# A nanobody against an AraC effector-binding domain

A phenylalanine begins one of the surface loops of this target, an AraC effector-binding domain-containing protein. Near it lie a loop rich in glycine and proline, a helix and several strands, which together form the site for a nanobody. Every structure and binding outcome here is computed, and none has been measured.

Target sequence: MFTKCEIKDKPAQPIMSIRMRTAVQELPNVLGKAFGDVAMAIGQQGQQPGGPPFVAYYNMDMQDLDIEVGFPVAKKLQAKGDVKPGEIPAGKVATTVYTGPYGDGMKEAYEALSKLVEEKGLAPTGVVYEIYFNSPMDTPPEKLQTQIVFPLKG

Starting nanobody: QVQLVESGGGLVQAGGSLRLSCAASGSFVSVLFMGWYRQAPGKQRELVAVIPGFVYPGYADSVEGRSTISSDNAKNTVYLQLSSLKPEDTAVYYCNALLTNEDNPRDWYNYWGQGTQVTVSS

This is the structural model for those sequences.
Amino acid sequence: MFTKCEIKDKPAQPIMSIRMRTAVQELPNVLGKAFGDVAMAIGQQGQQPGGPPFVAYYNMDMQDLDIEVGFPVAKKLQAKGDVKPGEIPAGKVATTVYTGPYGDGMKEAYEALSKLVEEKGLAPTGVVYEIYFNSPMDTPPEKLQTQIVFPLKG
Amino acid sequence: QVQLVESGGGLVQAGGSLRLSCAASGSFVSVLFMGWYRQAPGKQRELVAVIPGFVYPGYADSVEGRSTISSDNAKNTVYLQLSSLKPEDTAVYYCNALLTNEDNPRDWYNYWGQGTQVTVSS
Repeated sequence: MFTKCEIKDKPAQPIMSIRMRTAVQELPNVLGKAFGDVAMAIGQQGQQPGGPPFVAYYNMDMQDLDIEVGFPVAKKLQAKGDVKPGEIPAGKVATTVYTGPYGDGMKEAYEALSKLVEEKGLAPTGVVYEIYFNSPMDTPPEKLQTQIVFPLKG
Repeated sequence: QVQLVESGGGLVQAGGSLRLSCAASGSFVSVLFMGWYRQAPGKQRELVAVIPGFVYPGYADSVEGRSTISSDNAKNTVYLQLSSLKPEDTAVYYCNALLTNEDNPRDWYNYWGQGTQVTVSS
């Protein structure tokens, strides 16, 4: 299930992240390490994550996903190896909060967002963010909450 | 309100061991991040160890091989085991956690404990 899809304005958000390529089947393996590496890079600079972890999807080729994995931070930090400072751009977004297991139920939320964007005559940038409000390590799949965000063009 | 309470600090001779605890209490449903930091007098706060909610722990180079971070989910407690302690490990040790609200996981907060003193004598 997912909340009513909304159009909102969001401020710019500084982040620390790793940009990588992966097949969708490898996501569970690579995301764990990437989030750990990002958390280490933030902590090594005397800082801590400023909010929930996220994955940005820059394409939808399931055999060669272009993703960015990270945490928001309160201020711009320095690069540490593969972990680089960046920003989620300010702007208009279409968004919903999905509750449930990762996978099939999320597709309906994605479709609802796409429909809202089309109905409003707006254009997505092609980037999608997933923001994870709880951890699968301590949360049953049916209670997982993920915010899905479609940035919109101007 | 969530509180983080550190314990397990104290005076120990070089080469000794301590087990620090960070107990989380209050209304929360998920741990997105937990980390141990330390601050010696006149120095900046520095990372010791992290355990993000999805993943393997990470350790600062200064304590790698001499520390283990672990959790007890039933007690909402994260532990930092320090061994082969050195005088340069003397510091106040703080835990930090990013936690989600019990009633609305869309609400999240970052919390710090009050700190526990570790003093390593030569």

Numbering runs sequentially along each chain, with no antibody scheme. The phenylalanine is the target's Phe133. All mutations are in the nanobody, and each mutant is made from and compared with the best design so far, called the current lead.

## CDR3 and the glycine-proline loop

Asn96, in the nanobody's CDR3, rests against the target's Gln48. What does Asn96Ile do?

Predicted binding is reduced, so the starting design remains the current lead. Isoleucine still meets Gln48, but the nanobody's Trp112 loses its contact with that residue. A branched, nonpolar side chain may be a poor neighbour for the glutamine and the tryptophan beside it.

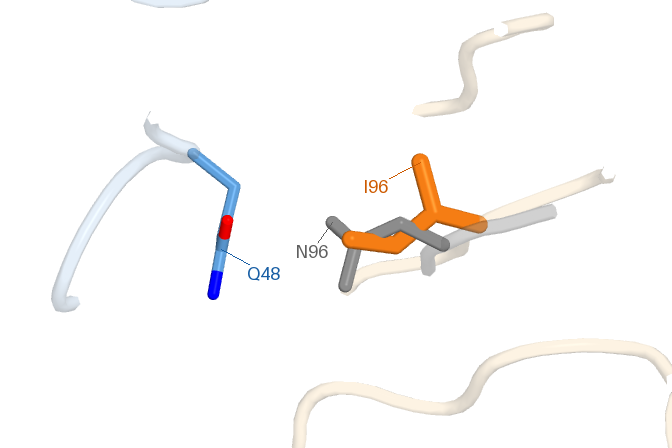
Asn96Ile beside the target's Gln48, with the old side chain gray, the new one orange and target residues blue. Dashes in these pictures mark polar contacts in a single prediction; the text goes by what most predictions agree on, which may be fewer bonds.

In CDR3, Arg106 lies on the target's Val97 and Phe133, while Trp108 covers the target's Gly50, Gly51, Pro52 and Phe133. How does a mutant with Arg106Glu and Trp108Tyr compare?

Predicted affinity is essentially unchanged, and neither mutation is kept. Glu106 forms a salt bridge with the target's Lys8 and still touches Phe133, but leaves Val97. Tyr108 reaches only Gly51 and Pro52. The new charge pair may offset the lost packing.

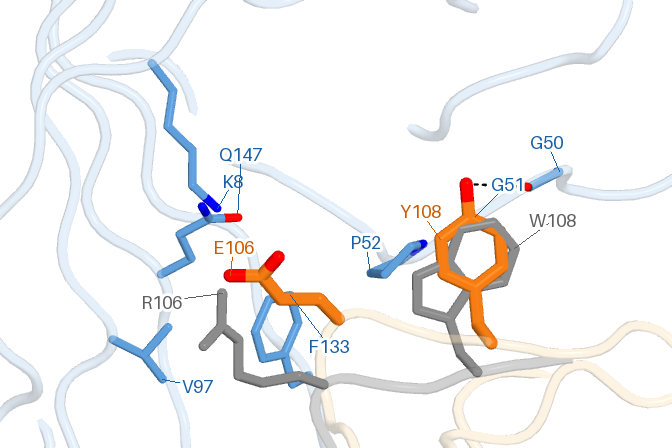
Arg106Glu and Trp108Tyr near the target's Lys8, Gly50 to Pro52, Val97 and Phe133.

Gly58 in CDR2 grazes the target's Met40, and Leu98 in CDR3 sits on the target's Gly51. What follows from Gly58Pro with Leu98Pro?

The modelled interface deteriorates sharply, and the pair is dropped. The mutant has no reliable predicted placement, so its contacts cannot be read. Proline restricts the backbone and removes an amide hydrogen, which could disturb the fold at either position.

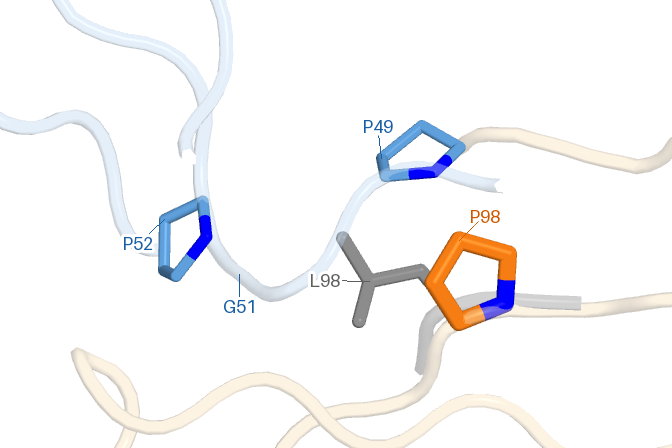
Leu98Pro, laid onto the earlier design's pose, near the target's Pro49, Gly51 and Pro52.

The current lead still has Arg106 against the target's Val97 and Phe133. What is the effect of Arg106Tyr?

Predicted affinity rises, and this mutant becomes the current lead. Tyrosine touches the same partners, so the difference probably lies in how well it fits them. An aromatic ring offers valine and phenylalanine a broad, rigid surface where arginine offers a flexible, charged chain.

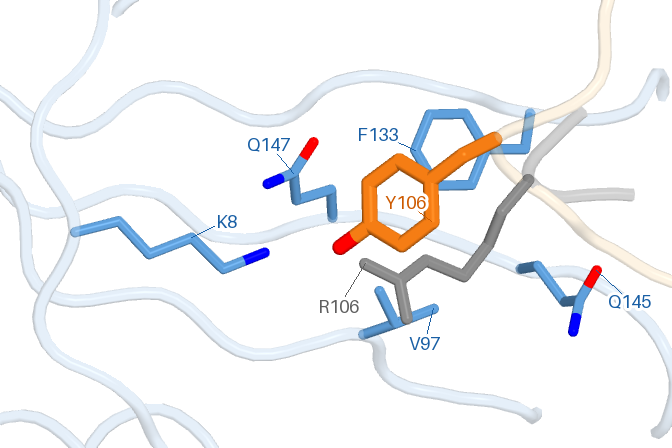
Arg106Tyr among the target's Lys8, Val97, Phe133, Gln145 and Gln147.

## From CDR2 to the target's proline pair

Val55 in CDR2 makes no consistent contact with the target. How does the complex respond to Val55Asp?

Predicted binding is greatly improved, and Asp55 joins Tyr106 in the current lead. The aspartate lies against the target's Met137, and the nanobody's Val50 gains a contact with the target's Ala39, while its Phe54 leaves the target's Pro53. These shifts do not explain so large a gain. Aspartate often suits turns and tolerates water, so it may stabilize a useful CDR2 shape.

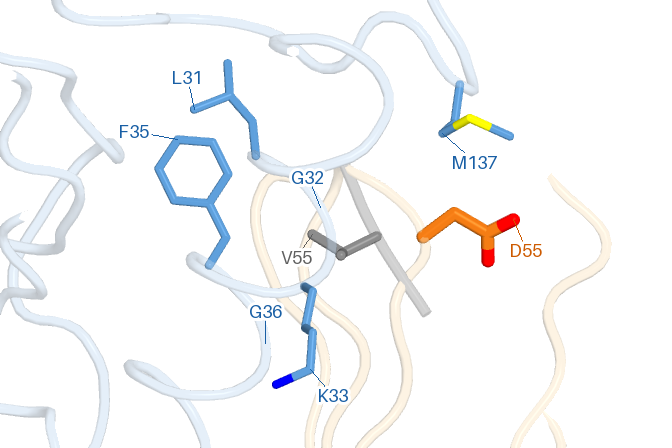
Val55Asp near the target's Leu31, Gly32, Lys33, Phe35, Gly36 and Met137.

Trp108 now spans the target's Gly50, Gly51 and Pro52. What does Trp108Tyr do on its own?

Predicted binding stays about level, and tryptophan is retained. Tyrosine gives up Gly50 but keeps Gly51 and Pro52. Glycines leave the backbone open to a flat ring, and either aromatic seems able to cover this stretch.

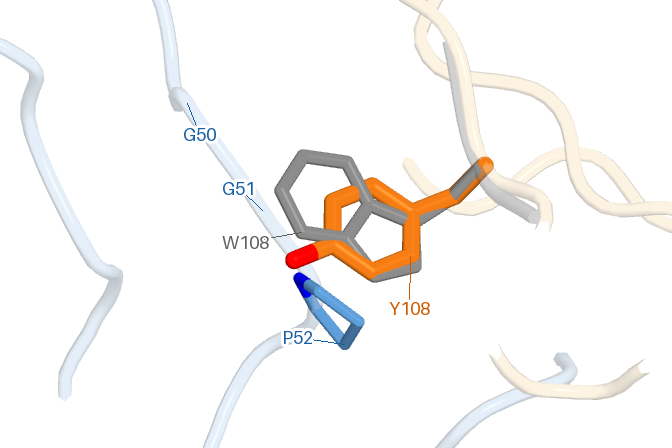
Trp108Tyr over the target's Gly50, Gly51 and Pro52.

Leu32 in CDR1 nestles among the target's Pro52, Pro53, Phe133 and Asn134, while the nanobody's Asn96 meets the target's Gln48. What comes of combining Leu32Ile and Asn96Asp?

Predicted affinity falls steeply, and the current lead stands. Ile32 holds the prolines but loses Phe133 and Asn134, and the nanobody's Thr100 loses a hydrogen bond to the Phe133 backbone. Asp96 still touches Gln48. Isoleucine's earlier branching or the new charge could be responsible, and this mutant cannot separate them.

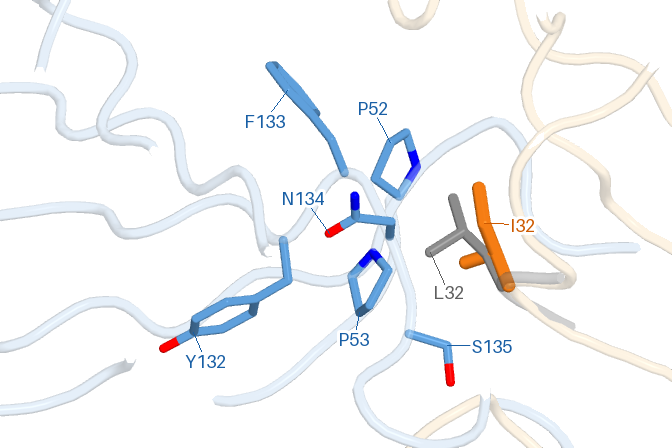
Leu32Ile between the target's Pro52 and Pro53 and its Tyr132 to Ser135 segment.

Leu98 in CDR3 contacts the target's Gly51. How does Leu98Phe fare?

There is a large decrease in predicted affinity, so leucine stays. Phenylalanine touches both Gly51 and the target's Pro52, and the contacts alone do not account for the loss. The rigid ring may crowd a surface that the nanobody's Leu32 and Trp108 also use.

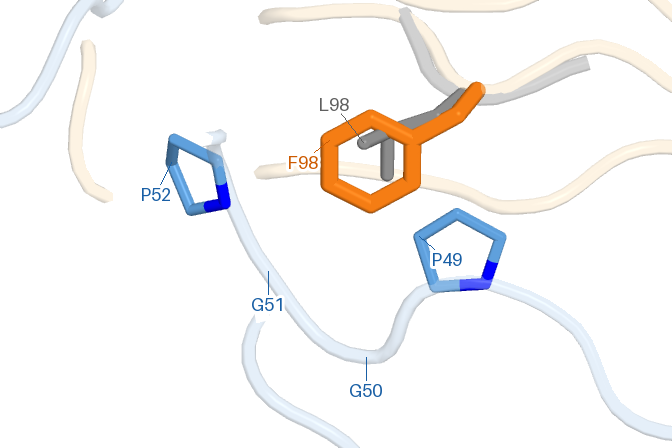
Leu98Phe beside the target's Pro49, Gly50, Gly51 and Pro52.

Leu32 links the target's Pro52 and Pro53 with its Phe133 and Asn134. What happens with Leu32Val?

The modelled interface deteriorates, and valine is not adopted. It keeps Pro53 and Asn134 but loses Pro52 and Phe133. Like isoleucine, valine branches next to the backbone and misses the phenylalanine, which suggests that leucine's more distant fork is what fills this space.

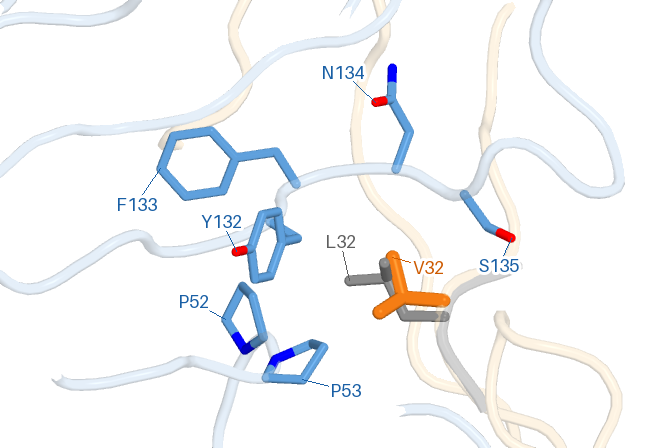
Leu32Val near the target's Pro52, Pro53, Phe133 and Asn134.

## The helix and the Ser135 loop

In CDR2, Gly53 forms a backbone hydrogen bond with the target's Ser135, and Gly58 only brushes the target's Met40. What do Gly53Asp and Gly58Ser do together?

Predicted affinity decreases, and neither is carried forward. Asp53 touches and hydrogen-bonds to Ser135, and Ser58 meets the target's Gly36. The framework gains hydrogen bonds to the helix end, but the nanobody's Val50 leaves Met40 and its Phe54 leaves the target's Tyr132. The new polar contacts may not repay the lost packing, though neither mutation can be singled out.

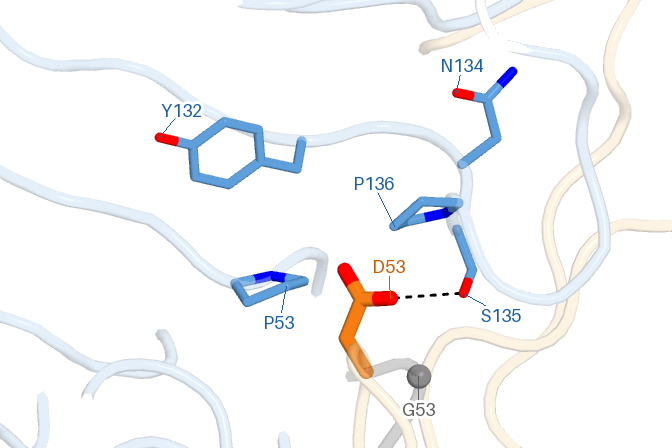
Gly53Asp near the target's Pro53, Tyr132, Asn134, Ser135 and Pro136.

Tyr56 in CDR2 leans on the target's Gly32 and Lys33, and the nanobody's Leu32 sits between the proline pair and Phe133. What is the result of Leu32Val with Tyr56Leu?

Predicted binding is reduced, leaving the current lead in place. Val32 touches only the prolines, and Leu56 scarcely reaches Gly32. The nanobody's Ser30 trades its contacts with the target's Asn134, Ser135 and Asp138 for a hydrogen bond to the Phe133 backbone. Because Leu32Val is unfavorable by itself, the effect of Tyr56Leu remains uncertain.

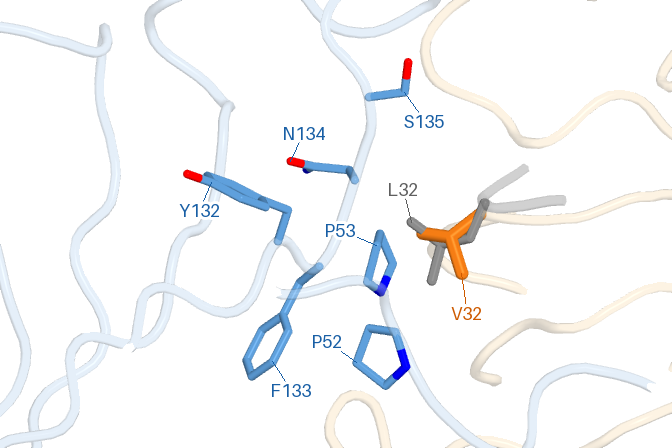
Leu32Val with the target's Pro52, Pro53 and Tyr132 to Ser135.

The nanobody's own Pro52, in CDR2, rests on the target's Phe35 and Gly36, and its Gly53 bonds through the backbone to the target's Ser135. Where do Pro52Val and Gly53Pro take the design?

The modelled interface improves, and both mutations enter the current lead. Val52 keeps the helix contacts and also reaches the target's Phe71, while the new Pro53 lies against Ser135 without the hydrogen bond. The nanobody's Gln44 and Leu47 gain hydrogen bonds at the helix end, although its Val50 slips from Ala39 and Met40. Moving the proline along may stiffen CDR2 while letting valine fill a hydrophobic recess, but the credit belongs to the pair.

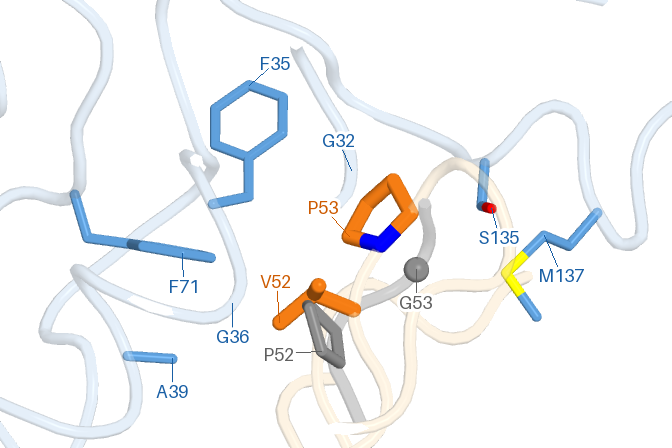
Pro52Val and Gly53Pro near the target's Phe35, Gly36, Phe71, Ser135 and Met137.

## Around Asp138 and across to the strands

Val29 in CDR1 only skims the target's Asp138 and Thr139. What does Val29Ala change?

Predicted affinity holds steady, and valine is kept. Alanine remains at the fringe of Asp138, and the nanobody's Asn73 gains a hydrogen bond to the backbone of the target's Met137. So peripheral a side chain probably contributes little.

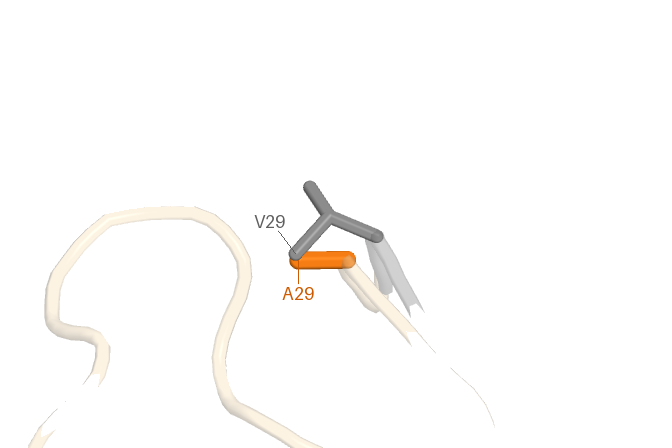
Val29Ala, with no target residue close enough to be drawn.

Ser30 in CDR1 touches the target's Asn134 and hydrogen-bonds to its Asp138 and the backbone of its Ser135. How does Ser30Asn compare?

Predicted binding is effectively unchanged, so serine stays. Asparagine hydrogen-bonds to Asn134 and, through its own backbone, to Asp138, while other contacts come and go. One compact polar residue seems able to replace another by rearranging the bonds.

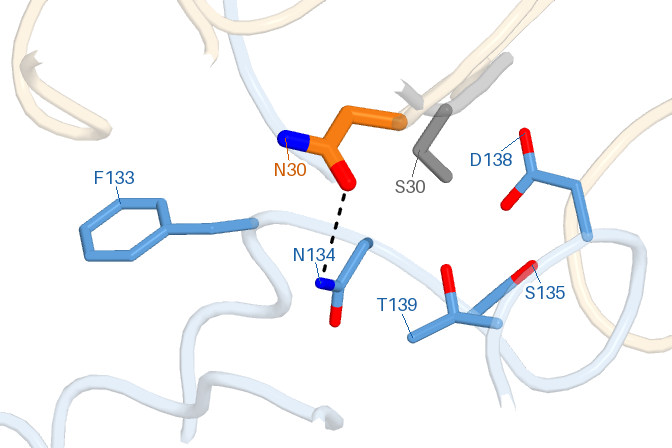
Ser30Asn beside the target's Phe133, Asn134, Ser135, Asp138 and Thr139.

Ser30 makes those same bonds in the current lead, while Val50 in CDR2 lightly touches the target's Gly36, Ala39 and Met40. What about Ser30Tyr with Val50Thr?

Predicted affinity falls a long way, and both are discarded. Tyr30 lies against the target's Asn134 and Thr139 without serine's hydrogen bonds, and Thr50 just grazes Met40. The nanobody's Tyr37 and Gln44 also lose contacts around the helix end. A bulky ring may shift the whole nanobody, or a hydroxyl may be unwelcome beside methionine, and the two effects cannot be told apart.

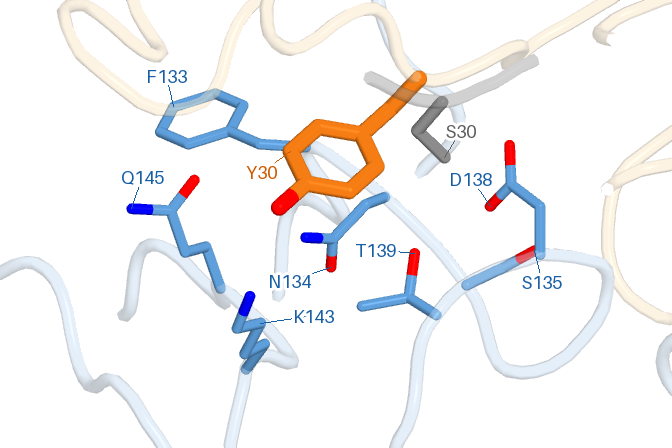
Ser30Tyr near the target's Asn134, Ser135, Asp138, Thr139 and Lys143.

Tyr106 now covers the target's Val97, Phe133 and Gln147, hydrogen-bonding to the glutamine, and Trp108 lies along the target's Gly50 to Pro52. What do Tyr106Glu and Trp108Tyr do here?

The mutant's predicted affinity decreases, and the current lead is retained. Glu106 pairs with the target's Lys8 and keeps Phe133 but loses Val97 and Gln147, and the framework loses hydrogen bonds at the helix end. Tyr108 keeps its partners and bonds to the Gly50 backbone. Since Trp108Tyr alone was neutral in an earlier lead, position 106 is the likelier cause: glutamate seems to match arginine but fall short of tyrosine.

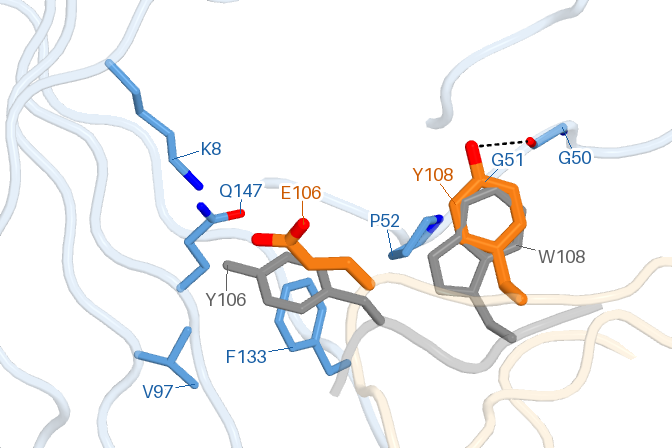
Tyr106Glu and Trp108Tyr near the target's Lys8, Gly50 to Pro52, Val97, Phe133 and Gln147.

## The assembled interface

The best design carries Pro52Val, Gly53Pro, Val55Asp and Arg106Tyr. Its predicted binding is greatly improved over the start, and its interface is modelled with confidence.

Final nanobody: QVQLVESGGGLVQAGGSLRLSCAASGSFVSVLFMGWYRQAPGKQRELVAVIVPFDYPGYADSVEGRSTISSDNAKNTVYLQLSSLKPEDTAVYYCNALLTNEDNPYDWYNYWGQGTQVTVSS

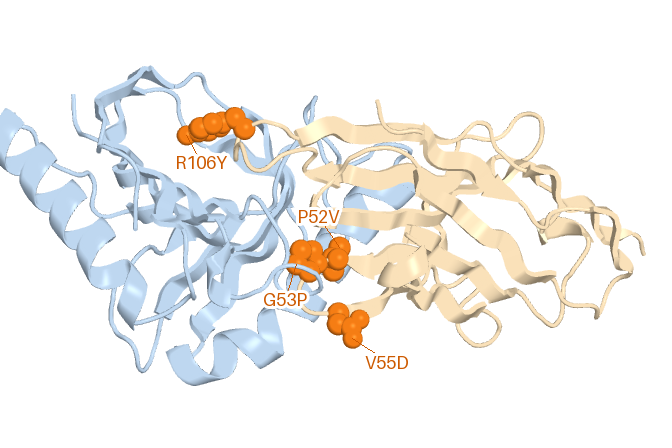
The whole final complex, with the target pale blue, the nanobody pale orange and the side chains that differ from the start as orange spheres.

## What this target wants

Around the target's Phe133, the predictions favor well-shaped nonpolar packing: leucine at nanobody position 32, bridging to the target's proline pair, and tyrosine at 106, spanning Val97 and Gln147. Along the target's glycine-proline loop, they favor leucine at 98 and either tryptophan or tyrosine at 108, with asparagine at 96 beside Gln48.

In CDR2 they favor aspartate at 55, the largest single gain, and valine at 52 together with proline at 53, facing the target's Phe35, Phe71 and Ser135. The nanobody's Phe54 and framework residues Tyr37 and Leu47 also meet the helix, though they were never varied. Position 30 suits a small hydrogen-bonding residue near the target's Asp138, and position 29 accepts valine or alanine.

The predictions argue against side chains that branch next to the backbone at 32, isoleucine at 96, phenylalanine at 98, and trading the ring at 106 for a salt bridge. They also disfavor, as pairs, prolines at 58 and 98, Asp53 with Ser58, and Tyr30 with Thr50. On this surface, an added contact or hydrogen bond appears to count for less than a side chain that fits its space.